The target is a DUF4303 domain-containing protein from Paenibacillus.

Target sequence: MKPTQEIEALTAEIADVARTSFRTLFENGERYYYCTLFTTGEGHAPSISAWSWEALEREAARQGEESGTPGSTIAELIKWSYADSPYCCFRDENFDDVKQLFMEVLPLRNLKLTNGIVNLIRG

Starting nanobody, numbered sequentially along the chain: QVQLVESGGGLVQAGGSLRLSCAASGSTSSIISIGWYRQAPGKQRELVAVIRMFEPPLYADSVEGRSTISSDNAKNTVYLQLSSLKPEDTAVYYCNANVVLDGTWENKKMYWGQGTQVTVSS

The two are predicted to dock like this:
């Protein structure tokens, strides 16, 4: 493995895609308090997620209405959950080129990570 | 379309334990979380615990320290283990799934099971 140059190129591409994706998301004028770059640990390219206070209020109200649970209680439980956000995986297609780099740079890691952490319901 | 079937409810003495099961079927690959809620007569439904993709489980304060949520993904089943049960835990327990529709994370829907009764006698 030629780790420094390939890893540096992959890192730069991830940063550029993440920056572009967040910049696009932030154009909606909402007040963001959380953003993250995450991976599933299965050798997949990363994705982004974020929360604005406005999105939190809307999602907590939706879950509260559907569940009969106070929205304020829901908001406290989900406010740091990247997967509950309506902005989870925002513009994931922007990471398509990064996915190609993952396949080229980390083939052995992909084989080992196919047995990694799986979705809570689906493997 | 997601279907949820709860089981494992029943009558138990205070201090006892129960394990509730929630079996999911249908379009289960779109489920991002499975939660347990409960509703006692005359009270609002309250969240008990949630298991989520790639995040630690969440527990309501009322059951923290005496509940464990877990999954068996091969069986598409989520479990809620309740211990040190109190009469205040008497309720109908509902399983729910939060599901992403059409691959669009802004477009989510909750699906619910029929509920299972837990009764804790003193």

All structures and binding outcomes here were predicted by computation, and none was measured.

## Step 1: K108E

K108E was evaluated for its effect on binding, and the prediction was strongly unfavorable. In the binder's CDR3, K108 had hydrogen-bonded to the backbone of target D84 and S85. The variant could not be placed reliably, probably because glutamate cannot donate those bonds and brings negative charge near D84. The parent sequence stayed.

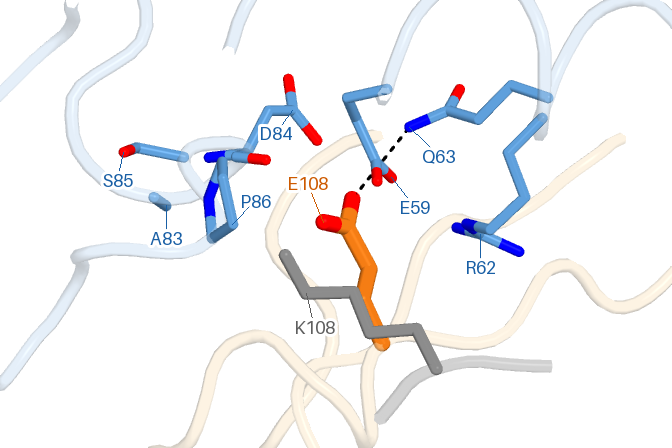
K108E near target D84 and S85, with the old side chain gray, the new one orange and target residues blue. These views use one predicted model apiece and draw its polar contacts as dashes; the text counts only contacts that most of the models share.

## Step 2: M53Y and W105Y

The computed verdict on M53Y with W105Y was improved binding. In CDR2, M53 had rested against target L120, whereas Y53 made a backbone hydrogen bond to target Y82. In CDR3, Y105 kept tryptophan's contacts with target A83, C88 and C89 and added P86. Binder K108 also traded its bond to target S85 for a salt bridge with E59. Neither mutation could be credited alone, and both entered the parent sequence.

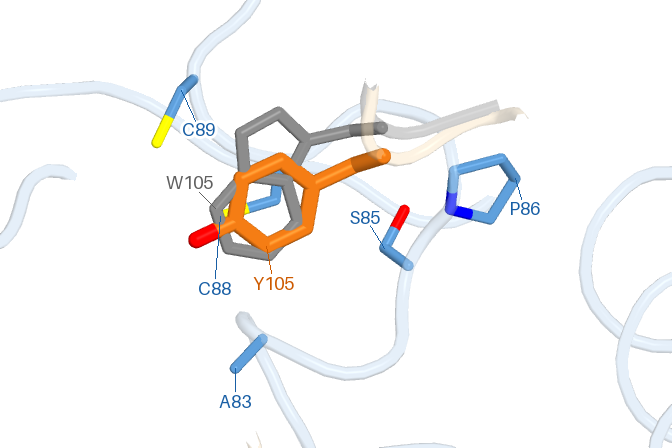
W105Y beside target A83, P86, C88 and C89.

## Step 3: Y53L and K108R

One would expect the variant with Y53L and K108R to bind far more weakly than the parent sequence. Binder Y53 had bonded to target Y82, and K108 to target E59, R62 and D84. The variant had no dependable pose. Arginine keeps the charge but may be too bulky beside target R62, though the leucine could also have been responsible. Both mutations were dropped.

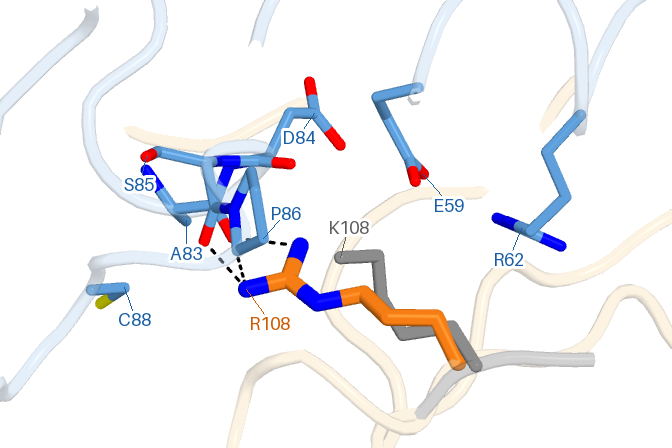
K108R near target E59, R62 and D84.

## Step 4: R52D

Against the parent sequence, R52D likely lost on binding by a wide margin. This CDR2 arginine had only grazed target L77, S81 and D84, and such light contacts did not explain why the variant lacked a credible pose. Repulsion between the new aspartate and target D84 was one possibility. R52 stayed.

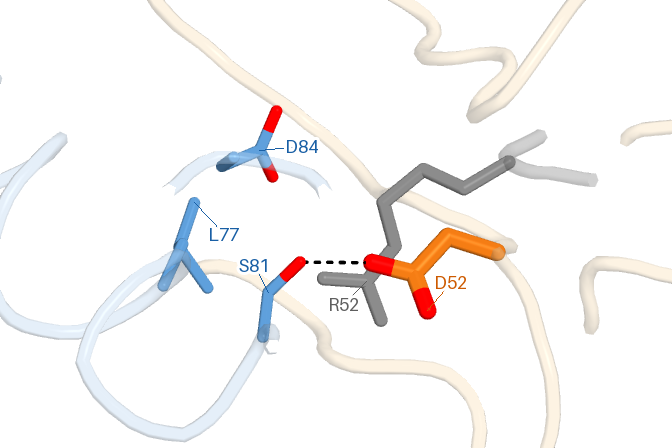
R52D near target L77, S81 and D84.

## Step 5: Y105W and E106W

For Y105W with E106W, the predicted call was reduced binding. Binder W105 touched target A83, C88 and C89 but lost P86, which W106 contacted as E106 had. Binder K108 regained its bond to target S85 but lost the E59 salt bridge, and binder N98 lost its hydrogen bond to target R62. The paired bulky rings may have shifted CDR3. Neither was kept.

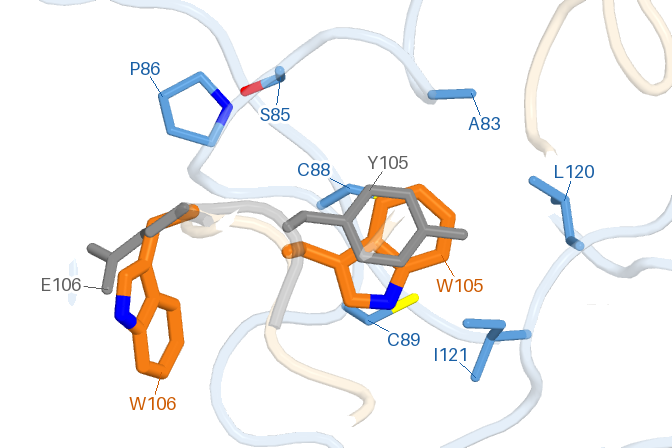
Y105W and E106W around target A83, P86, C88 and C89.

## Step 6: I32V

Introducing I32V was predicted to lower binding sharply. In CDR1, I32 had only brushed target A83 and D84, yet removing a single methylene left no trustworthy pose. The contacts did not account for this, although isoleucine may help support the binder's loops. The parent sequence was unchanged.

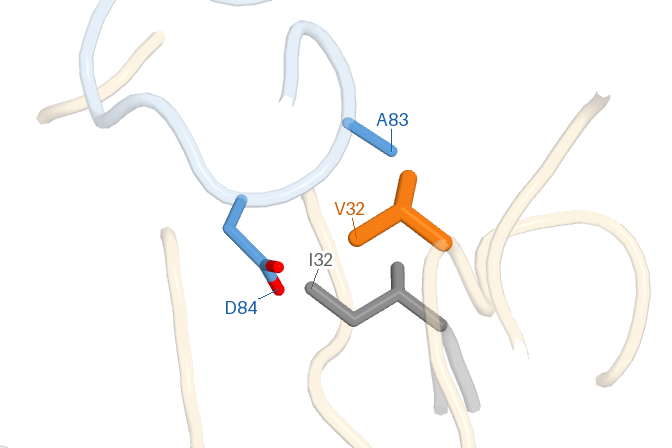
I32V near target A83 and D84.

## Step 7: F54M and E106D

When F54M and E106D were evaluated together, the binding prediction was strongly unfavorable. Binder F54 in CDR2 had lain against target T40, and E106 in CDR3 against target P86. The variant's position on the target was uncertain. Losing a rigid ring, shortening the acidic side chain, or both could have been the cause. Both mutations were discarded.

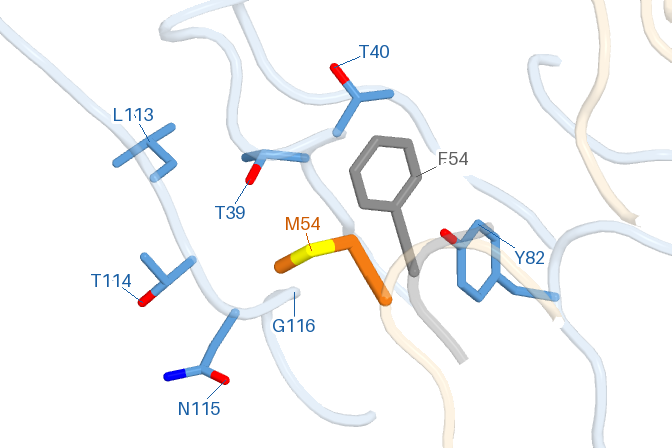
F54M near target T39, T40 and Y82.

## Step 8: L58M

The modelled verdict on L58M was essentially unchanged binding. Methionine at this CDR2 position leaned on target L77 as leucine had, a similar greasy contact. Elsewhere, binder I32 gained target A83, F54 swapped target T40 for Y82, and E55 lost its hydrogen bond to target S81. The parent sequence kept L58.

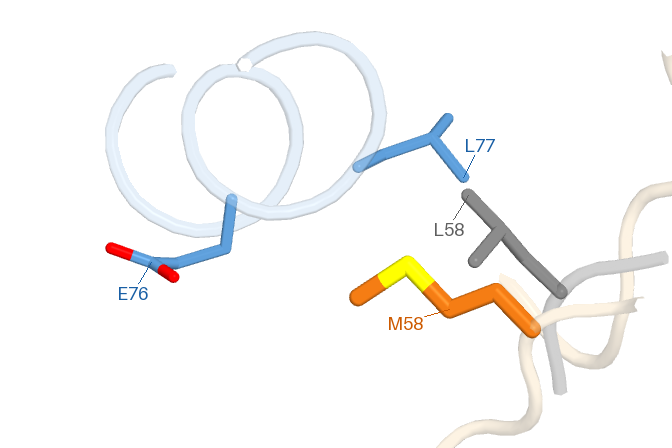
L58M beside target E76 and L77.

## Step 9: Y105T

One would expect the Y105T variant to bind more weakly than the parent sequence. The binder's tyrosine had covered target A83, P86, C88 and C89, and with threonine no convincing pose emerged. A small, branched side chain probably could not span this largely nonpolar patch as an aromatic ring did. Y105 remained.

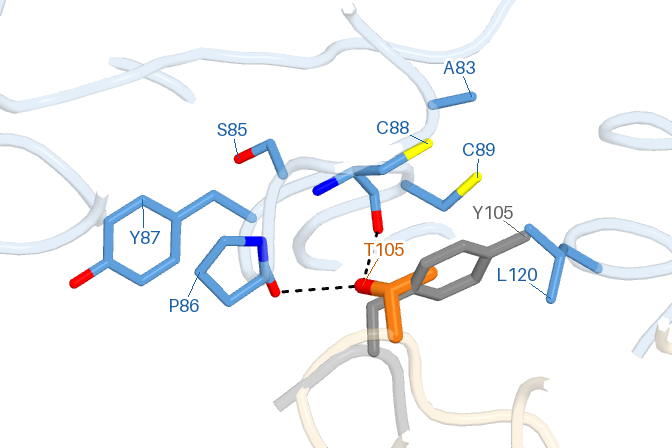
Y105T near target A83, P86, C88 and C89.

## Step 10: M110L

M110L was predicted to lose on binding against the parent sequence. In CDR3, M110 had stretched along target Q63, E66 and S67, with a backbone hydrogen bond to E66. Leucine kept only a packing contact with E66. Despite new contacts from binder I32 and K108, the links from N98 to target R62 and from K108 to target E59 disappeared. Flexible, unbranched methionine probably fitted this helix better, and it stayed.

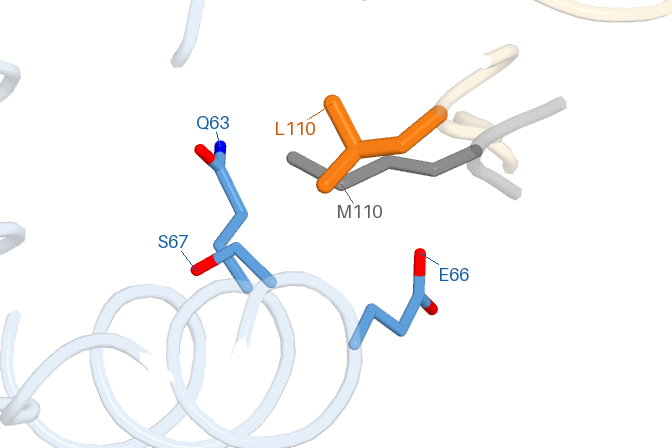
M110L against target Q63, E66 and S67.

## Step 11: Y53F

The predicted call on Y53F was little or no effect on binding. Binder F53 lacked tyrosine's backbone hydrogen bond to target Y82 but nestled against Y82, A83, I117 and V118. The nonpolar contacts may have offset the lost bond, and the hydroxyl appeared dispensable. The parent sequence retained Y53.

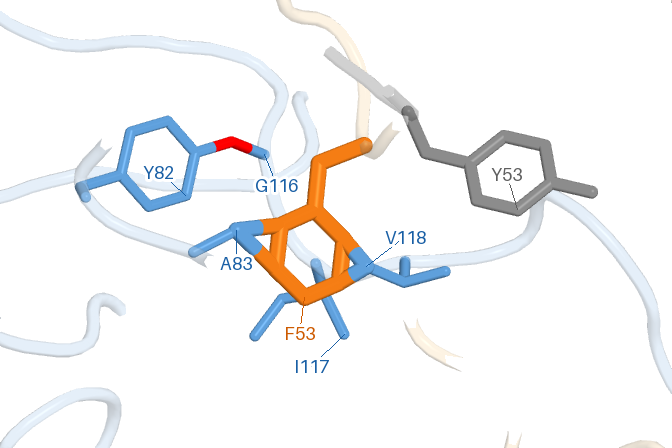
Y53F among target Y82, A83, I117 and V118.

## Step 12: N98D

Introducing N98D was expected to raise binding. In CDR3, N98 had hydrogen-bonded to target R62 and D84. Aspartate formed a salt bridge with R62, which plausibly outweighed its proximity to the negative target E59. Binder R52 also gained a salt bridge with target D84, while binder L47 and Y105 lost contact with target L77 and A83, respectively. N98D joined the parent sequence.

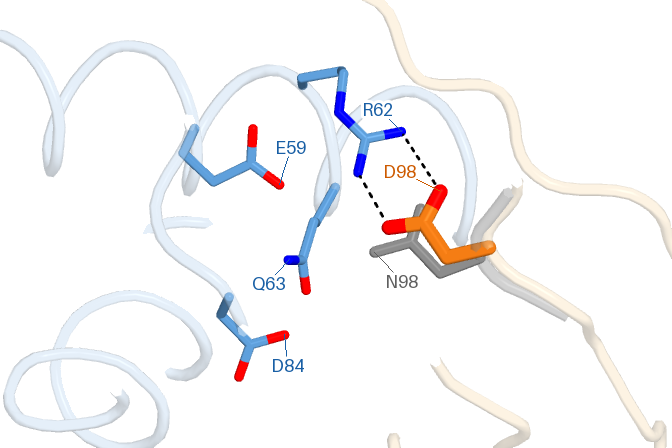
N98D near target E59, R62 and D84.

## Step 13: K108E

K108E was evaluated in the updated parent sequence, and the computed call on binding was strongly unfavorable. Binder K108 had formed a salt bridge with target E59 and a hydrogen bond to the D84 backbone. As in step 1, glutamate gave no reliable pose. Although target R62 was close, the acidic E59 and D84 seemed to favor a positive partner. The lysine stayed.

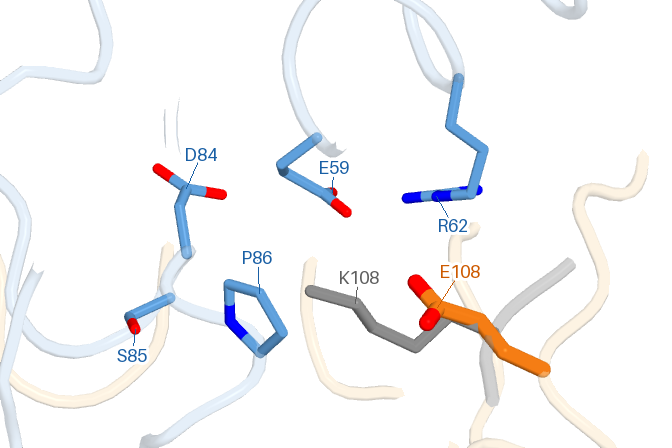
K108E laid onto the earlier design's pose, near target E59, R62 and D84.

## Step 14: L58Q

The predicted verdict on L58Q was improved binding. Binder Q58 preserved leucine's contact with target L77 and added a hydrogen bond to that residue's backbone. Neither leucine nor methionine has an amide to offer, which may explain the gain. Binder I31 and L47 also picked up contacts with target I121 and L77, respectively, and binder E55 no longer sat close to the like-charged target D84. L58Q was carried forward.

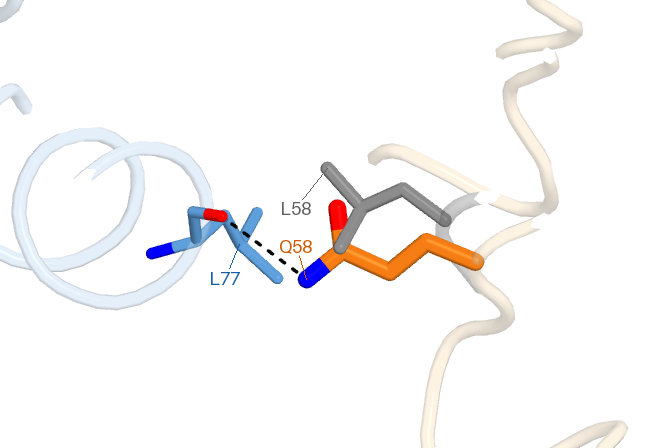
L58Q beside target L77.

## Step 15: Y53M

One would expect the Y53M variant to bind about as tightly as the parent sequence. Binder Y53 had by then settled against target T40, I121 and R122, with hydrogen bonds to Y82 and R122. Methionine touched only target A83, so the contacts did not explain the tie. The result hinted that W105Y had mattered more in step 2, though the background had since changed. Y53 was retained.

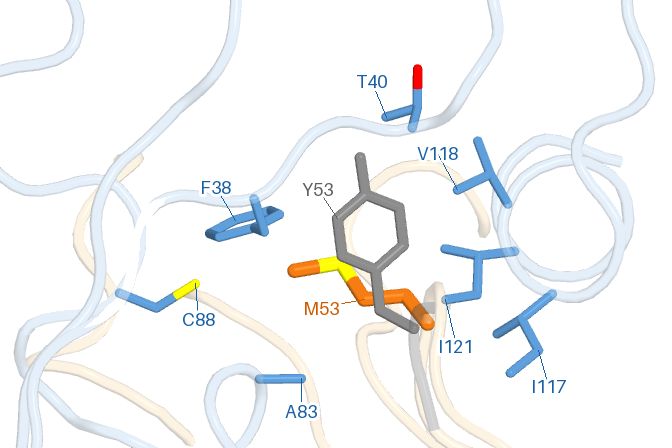
Y53M near target T40, A83 and I121.

## What the predictions favor

The best design carried M53Y, L58Q, N98D and W105Y. It was predicted to bind far better than the starting nanobody, with moderate confidence in the modelled interface.

Final sequence: QVQLVESGGGLVQAGGSLRLSCAASGSTSSIISIGWYRQAPGKQRELVAVIRYFEPPQYADSVEGRSTISSDNAKNTVYLQLSSLKPEDTAVYYCNADVVLDGTYENKKMYWGQGTQVTVSS

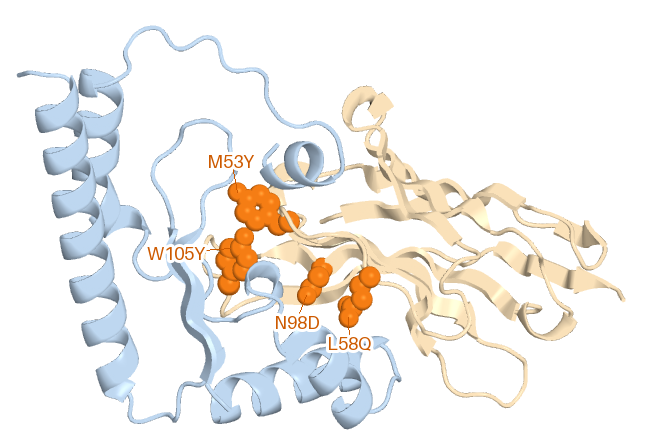
The final complex, with the target pale blue, the binder pale orange and side chains that differ from the start as orange spheres.

The predictions favored matched charges around target E59, R62 and D84: lysine at binder position 108, aspartate at 98 and arginine at 52. They also favored tyrosine at 105 over the target's P86, C88 and C89, methionine at 110 along the helix bearing Q63 and E66, and glutamine at 58 to bond with the backbone of target L77. Binder position 53 was more forgiving, accepting tyrosine, phenylalanine or methionine. Binder F54 and E55 met the target around T40, S81 and Y82, though neither was tested alone.

The changes to avoid, by these predictions, were acidic side chains at binder positions 52 and 108, threonine at 105, leucine at 110 and valine at 32. The pairs Y53L with K108R, Y105W with E106W, and F54M with E106D were also disfavored, without a clear culprit in any of them.